The target was the putative Fis-like DNA-binding protein from Moraxella lincolnii.

Target sequence: MSTALFNQHTTSTPPIVQATTLASFTEQRLQDYFLQLDGNKPSQLYEMVIQQVEQPLIKVVLQQTHNNQSEAAKILGISRGTLRKKMALFGML

Starting minibinder sequence: SLSPFTEAFEIGARLAEKGGPNAAPDAFNLGLRYATLGQQVLERAEAGEPMSAEEFRRKIARILRKNYPEYAEEGEEAARRFYEELRQ

Computed backbone of the complex, before any changes:
Amino acid sequence: MSTALFNQHTTSTPPIVQATTLASFTEQRLQDYFLQLDGNKPSQLYEMVIQQVEQPLIKVVLQQTHNNQSEAAKILGISRGTLRKKMALFGML
Amino acid sequence: SLSPFTEAFEIGARLAEKGGPNAAPDAFNLGLRYATLGQQVLERAEAGEPMSAEEFRRKIARILRKNYPEYAEEGEEAARRFYEELRQ
């Protein structure tokens, strides 16, 4: 009973459930990116993409711990030293 | 010290701020474009073969006019300022 809710033709397939996940958003963006490189190959794509999630993640966790870095590191599951390196990278120190 | 990718993605967000239903995907992909070319500027400088401001502007302009024509004018101005910051 899966429903492709909807329609047929390209114009109106009804959605069964349309949820945009971080994974699907990221995958679609990267597929588009690689289709249109125009000769400009990336050299640090891993960091380009991962930092976009890391920065707000760290920001929010620091806000929740009132800037307690030890507690933030515990919540994030990384060492305090690793957290401080990332904070320096993002201008949060 | 600060990540050049942070500024690149902030540029993408500013350009796509009023892009309607495409704002989030455009902001992200524009950020990738500025980050990619910005990193090339830094790597060419480190290699002793610096990319000129004009070459950077031309590369950005080609991408914008081909893939994001609605952002081309503002995006080229943003590229100028971004290059100046990368090369300081």

All structures and binding effects described here were predicted by computation, not measured.

## Variant 1: S3D/L32R/Q40K

In the binder's opening loop, S3 hydrogen-bonded to target Q51 and the backbone of target L89. On helix 2, L32 lay against target Y33, and Q40 grazed target N40 and K41. Predicted affinity fell sharply, leaving the starting design as the current lead. The variant could not be placed reliably on the target, possibly because arginine brought a charge to a hydrophobic contact.

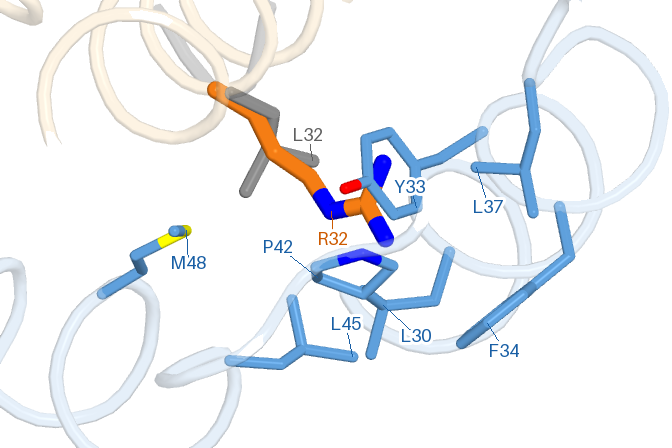
L32R overlaid on the earlier design's pose, with the old side chain gray, the new one orange, and target residues including L30, Y33 and M48 blue. Each close-up shows one of several predicted models, with close polar atoms joined by dashes; the text counts only contacts that most of the models share.

## Variant 2: F5Y/F9M/E43I

On helix 1, F5 rested on target Q44, E47 and M48, and F9 on target Q52. E43, on helix 2, hydrogen-bonded to target S43. This variant was a far poorer predicted binder. No dependable complex emerged, so the cost could not be divided among the added hydroxyl, the lost ring and the lost carboxylate.

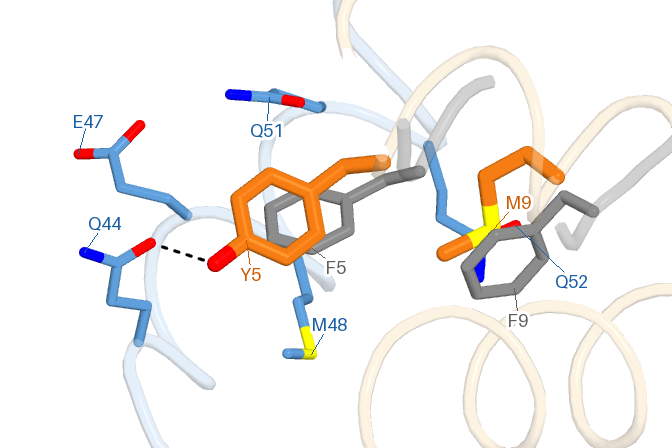
F5Y/F9M beside target Q44, E47, M48, Q51 and Q52.

## Variant 3: S1M/T6I/Q39Y

The binder's S1 brushed target A88 and L89, T6 on helix 1 hydrogen-bonded to target Q55, and Q39 on helix 2 leaned on target Q44. The result was expected to be a much weaker binder.

I6 met target Q51, Q55 and F90, Y39 stayed on target Q44, and M1 found no lasting partner. Binder F28 and N29 also lost contacts. Isoleucine lacks threonine's hydroxyl, and its extra packing may not have repaid the missing hydrogen bond.

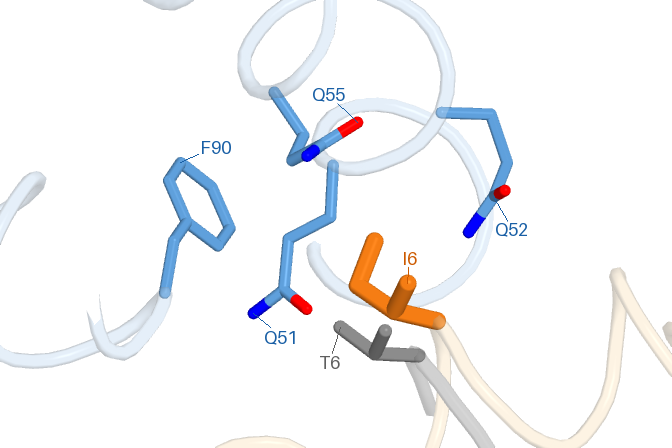
T6I with target Q51, Q52, Q55 and F90.

## Variant 4: G12A/R80E

Neither G12 on helix 1 nor R80 on helix 4 had a persistent contact with the target. Predicted affinity was essentially unchanged, and the mutations were not kept. Both new residues remained off the interface, which probably explains why even a charge reversal mattered little. Binder F28 lost its contact with target Q52 at no evident cost.

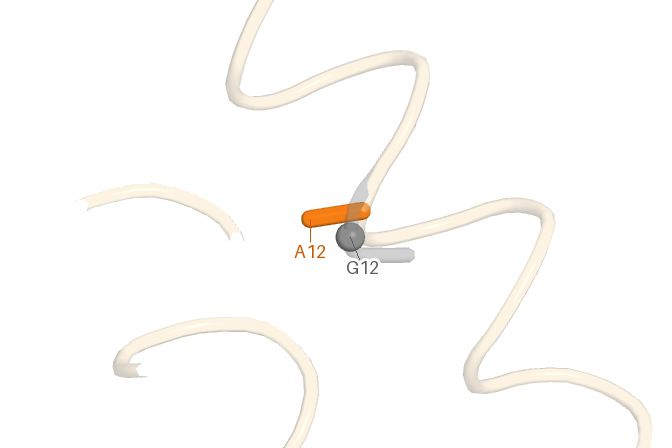
G12A, with no target residue near enough to draw.

## Variant 5: F5R/Q39L/I63Y

Binder F5 covered target Q44, E47 and M48, with Q39 also touching Q44. On helix 3, I63 only skimmed target D38 and N40. The combination brought a large fall in predicted affinity and left the binding geometry uncertain. Arginine may have been a poor substitute for a flat ring over target M48, although the bulkier Y63 or nonpolar L39 could also have contributed.

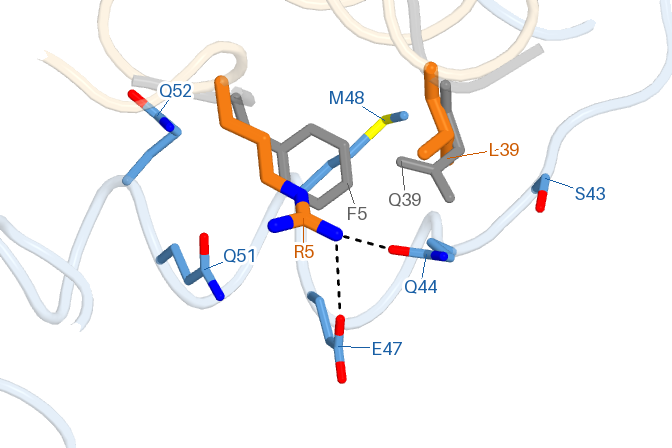
F5R/Q39L near target S43, Q44, E47 and M48.

## Variant 6: F5P/F28Y/R62I

Besides F5, at the patch around target M48, this variant changed F28 on helix 2, which touched target F25, R29 and Q52, and R62 on helix 3, which touched target D38. It was a much poorer predicted binder, with no trustworthy placement. Proline removed an aromatic surface and tyrosine added a hydroxyl to a packed site; either might have disturbed the fit.

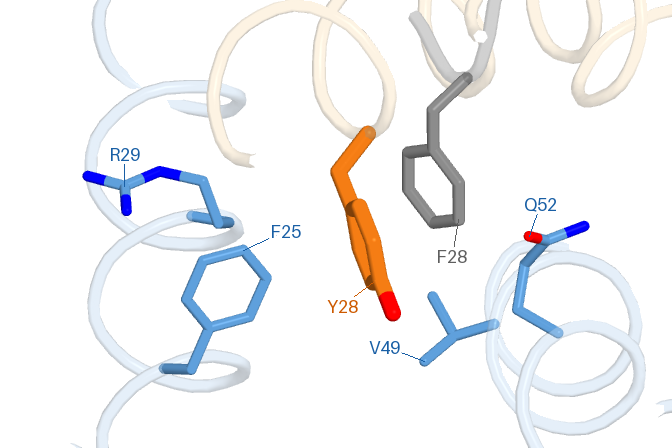
F28Y among target F25, R29, V49 and Q52.

## Variant 7: L2D/F5L

L2, in the opening loop, lightly touched target L89, F90 and G91, while F5 spanned target Q44, E47 and M48. Predicted affinity fell. L5 reached only target M48, D2 made no stable contact, and binder S3 lost its hold on target Q51 and L89. Hydrophobicity alone may be insufficient at position 5, though the new charge could also have unsettled the loop.

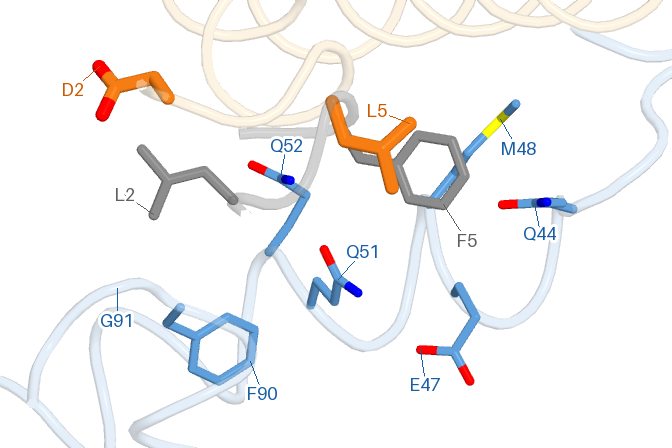
L2D/F5L with target Q44, E47, M48, Q51, F90 and G91.

## Variant 8: T6I/N29S/L32R

Binder T6 hydrogen-bonded to target Q55, and L32 sat against target Y33. N29, on helix 2, hydrogen-bonded to both the backbone and side chain of target R29. The variant was expected to be a far weaker binder, and its contacts could not be resolved. T6I and L32R had each appeared in an earlier steep decline, which cast suspicion on both without isolating either.

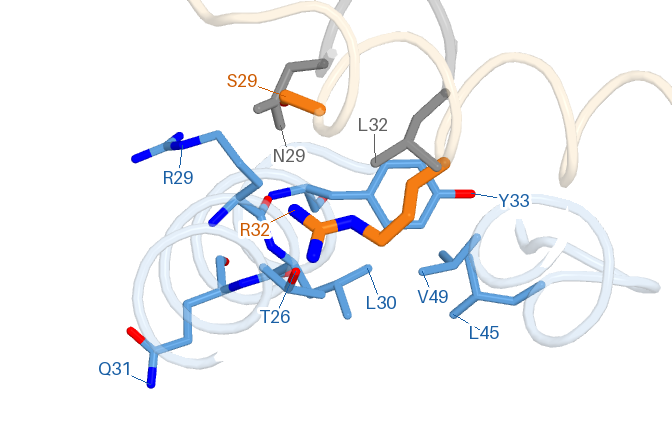
N29S/L32R overlaid on the earlier design's pose, near target R29, L30, Y33 and V49.

## Variant 9: F5N/P25Q/K59H

Binder F5 lay across target Q44, E47 and M48. P25, early in helix 2, rested on target F25 and R29, and K59 on helix 3 grazed target N40. These mutations made a poorer predicted binder.

N5 retained target M48 and hydrogen-bonded to target Q51, but binder S3 lost its hydrogen bonds. Q25 kept only target R29, and H59 remained peripheral. Binder Y68 gained a hydrogen bond to target Q36, while N29 lost one to the target backbone. The new polar contacts apparently did not offset the lost bonds and packing.

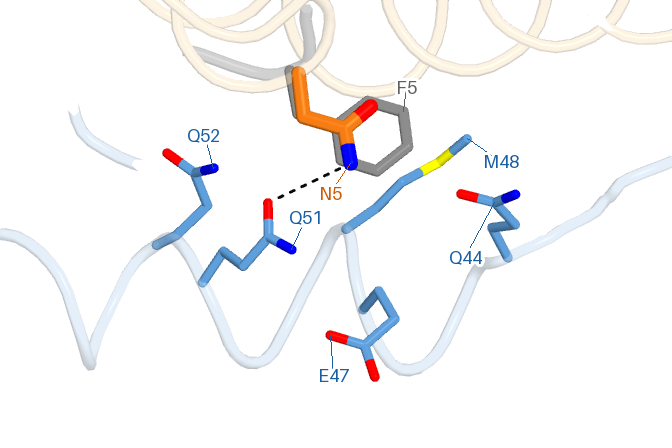
F5N beside target Q44, E47, M48 and Q51.

## Variant 10: S1D/R33Y/I63L

R33, on helix 2, lay along target Y33 and Q36 and hydrogen-bonded to the backbone there. Binder S1 just reached target A88 and L89, as I63 did target D38 and N40. Predicted affinity rose, and this variant became the current lead.

The binder's new Y33 packed against target Y33 and Q36 and hydrogen-bonded to the latter. L63 settled onto target L37, while D1 only brushed target L89. Binder N67 gained a bond to the backbone of target Q36, although N29 and T36 each gave up a contact. A closer fit around target Q36 and L37 plausibly helped, but no mutation was tested alone.

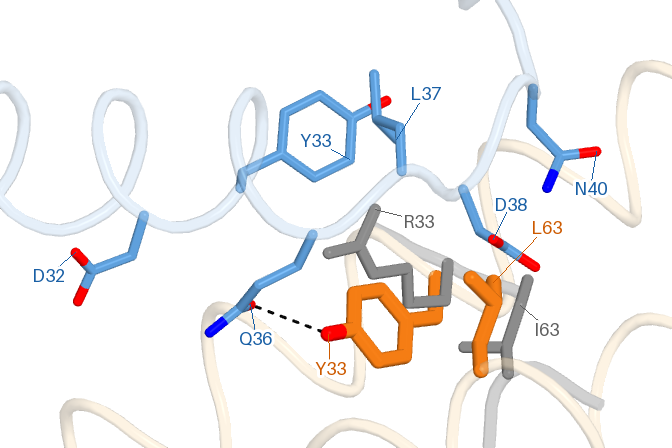
R33Y/I63L with target Y33, Q36, L37, D38 and N40.

## Variant 11: L32E/E43D/N67D

In the current lead, L32 touched target Y33 and M48, E43 hydrogen-bonded to target S43, and N67 on helix 3 bonded to the backbone of target Q36. Predicted affinity fell steeply, and no convincing bound arrangement was found. Burying glutamate against aromatic and methionine side chains would likely be costly. Aspartate at position 67 also lacked asparagine's hydrogen-bond donor.

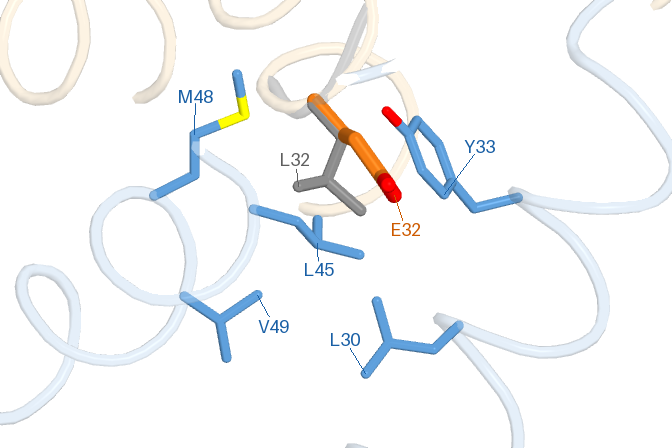
L32E overlaid on the earlier design's pose, among target L30, Y33, L45, M48 and V49.

## Variant 12: K18R/N29E/Q39M

K18 on helix 1 had no regular target partner. Binder N29 lay against target R29 and bonded to its backbone, and Q39 touched target Q44. This variant was expected to be a weaker binder.

E29 formed a salt bridge with target R29 but also sat close to the negatively charged target D32. M39 added contact with target M48, R18 remained unengaged, and binder T36 left target P42. Charge repulsion and the lost backbone bond may have outweighed the salt bridge: a new charge meets all its neighbours.

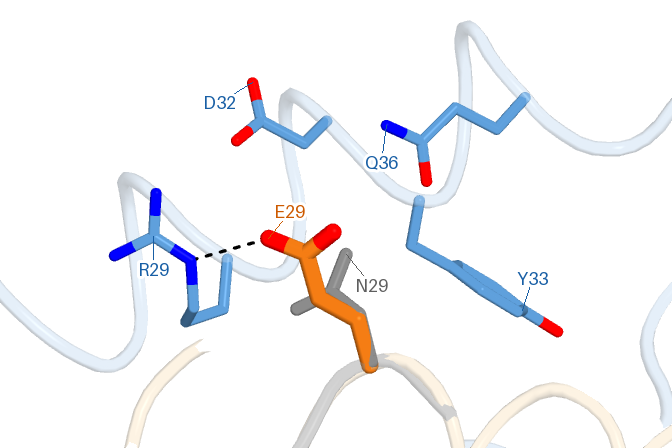
N29E near target R29, D32, Y33 and Q36.

## Variant 13: F5Y/E10R/P25D

Binder F5 contacted target Q44, E47 and M48, P25 contacted target F25 and R29, and E10 on helix 1 had no lasting partner. The variant was a better predicted binder and replaced the current lead.

D25 formed a salt bridge with target R29, without the nearby like charge seen for binder E29. Y5 lay on target E47, M48 and Q51, R10 grazed target Q55, and binder Q39 reached target M48. The charge pair was a likely contributor. Tyrosine was evidently acceptable at position 5 here, suggesting that F9M or E43I lay behind the result for variant 2.

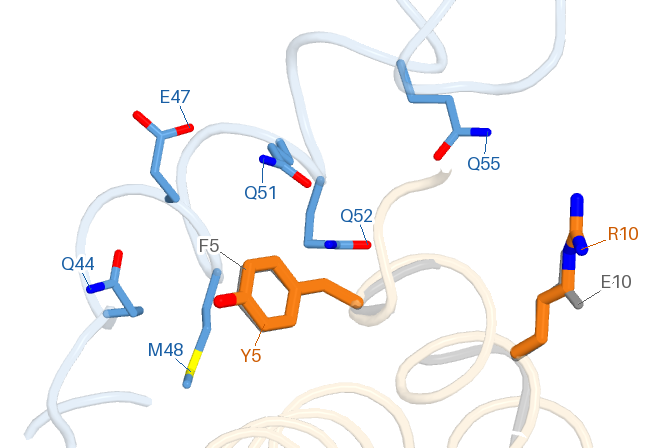
F5Y/E10R with target E47, M48, Q51 and Q55.

## Variant 14: G12A/D25P/L63I

Binder D25 paired with target R29, L63 rested on target L37, and G12 lay off the interface. With positions 25 and 63 returned to their starting residues, predicted affinity fell.

P25 regained target F25 but could not form the salt bridge, and I63 only skimmed the region around target L37. Binder T6, K66 and N67 lost polar contacts, though K59 gained one with target N40. Since A12 made no steady contact and had seemed harmless in variant 4, the reversions were the probable cause.

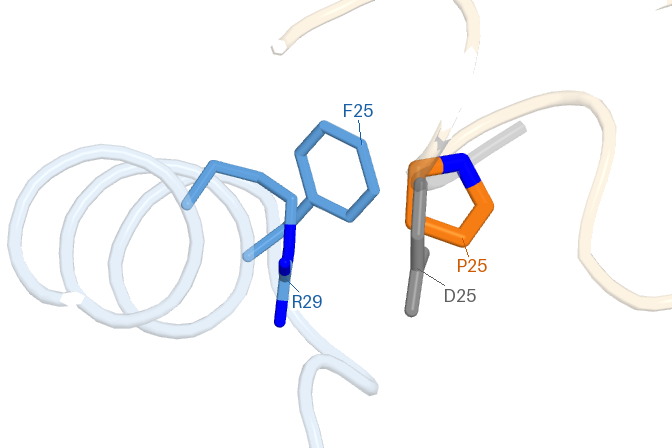
D25P beside target F25 and R29.

## Variant 15: D1S/Y33I

Binder D1 brushed target L89, while binder Y33 lay against target Y33 and Q36 and hydrogen-bonded to that glutamine. The variant was expected to be a stronger binder, and it became the current lead.

S1 still only brushed target L89, and I33 scarcely reached target Q36. Binder Y68 gained a hydrogen bond to Q36, and L63 and K66 packed against target D38, while R62 and L63 lost their earlier packing. Contacts at the mutated sites did not explain the gain; a smaller residue 33 may have let its neighbours settle differently.

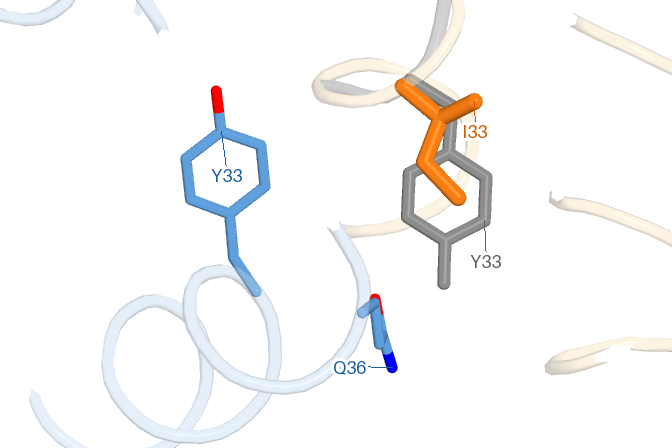
Binder mutation Y33I with target Y33 and Q36.

## Variant 16: S3A/F28M/Q40W

Binder S3 hydrogen-bonded to target Q51 and L89, F28 sat against target F25 and R29, and Q40 now hydrogen-bonded to target N40. The outcome was a poorer predicted binder.

A3 lost the serine's contacts, and W40 touched target N40 without a hydrogen bond. M28 kept the ring's partners. Binder T6 and L63 also lost contacts, although N29 gained some. The missing hydrogen bonds offered a likely explanation, particularly near the binder's N-terminus.

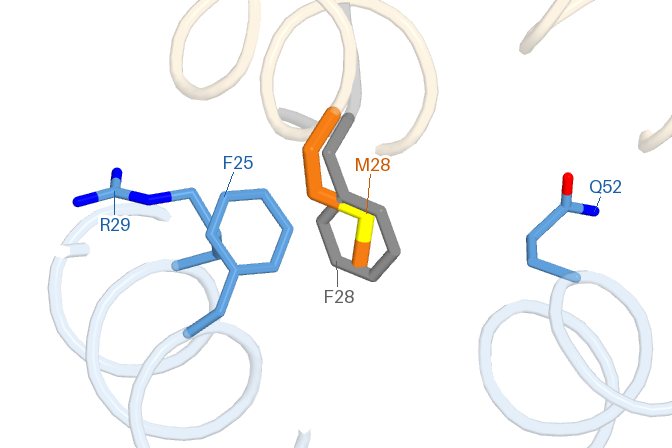
F28M near target F25, R29 and Q52.

## Variant 17: L2R/D25R/L32Y

Binder L2 skimmed target A88 through G91, D25 formed the salt bridge with target R29, and L32 rested on target Y33. Predicted affinity fell by a wide margin.

R2 touched target G91, and R25 placed a positive charge against target R29. Y32 spread across target R29, L30, Y33, M48 and V49, while binder N29 exchanged its earlier hydrogen bonds for others. The lost salt bridge and crowding by tyrosine may both have mattered, despite the broader contact.

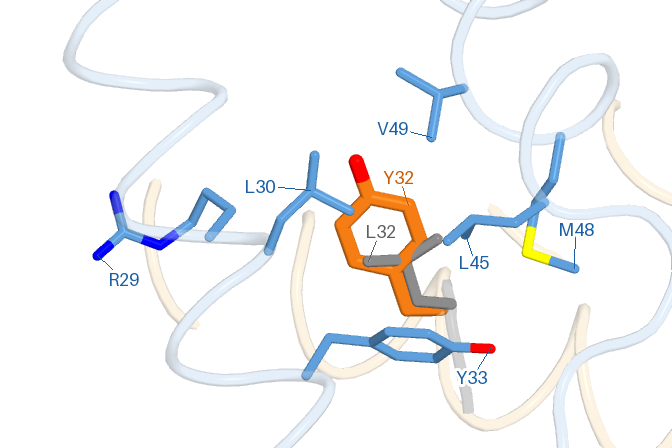
L32Y among target R29, L30, Y33, L45, M48 and V49.

## The final design and what the predictions favored

The best design was variant 15, a far better predicted binder than the start, with a confidently modelled interface. It carried F5Y/E10R/P25D/R33I/I63L, position 1 having returned to serine.

Final sequence: SLSPYTEAFRIGARLAEKGGPNAADDAFNLGLIYATLGQQVLERAEAGEPMSAEEFRRKIARLLRKNYPEYAEEGEEAARRFYEELRQ

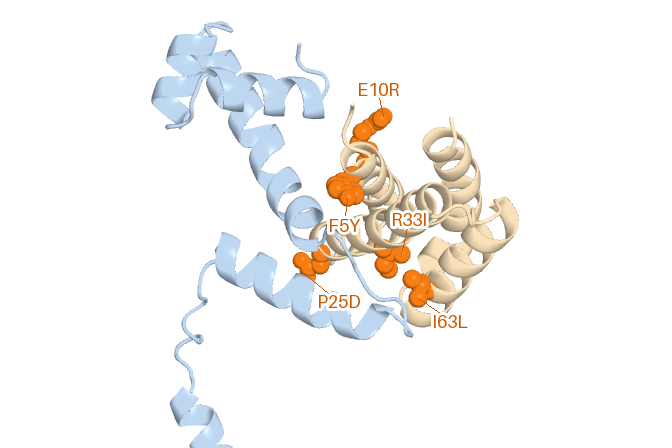
The final complex, with the target pale blue, the binder pale orange and the side chains changed from the start as orange spheres.

Near the binder's N-terminus, the predictions favored small hydroxyl-bearing residues at positions 3 and 6, for hydrogen bonds to target Q51 and Q55. Every lead had an aromatic ring at position 5 over target M48, and phenylalanine at position 9 against target Q52.

On helix 2, they favored aspartate at position 25 opposite target R29, phenylalanine at 28 against target F25, a neutral amide at 29, and leucine at 32 against target Y33. Binder T36, Q40 and E43 supplied hydrogen bonds to target Y33, N40 and S43, respectively, while position 33 needed little direct contact. Farther along the binder, R62, L63 and K66 met target D38 with positive charge and packing, and N67 and Y68 hydrogen-bonded to target Q36.

The predictions disfavored a charge or a bulky ring at binder position 32, a nonaromatic residue at 5, a positive charge at 25, an acid at 29 beside target D32, and loss of the hydroxyls at 3 and 6. Because mutations always came in groups, each preference remained an inference, best supported where it recurred, as at positions 5, 25 and 32.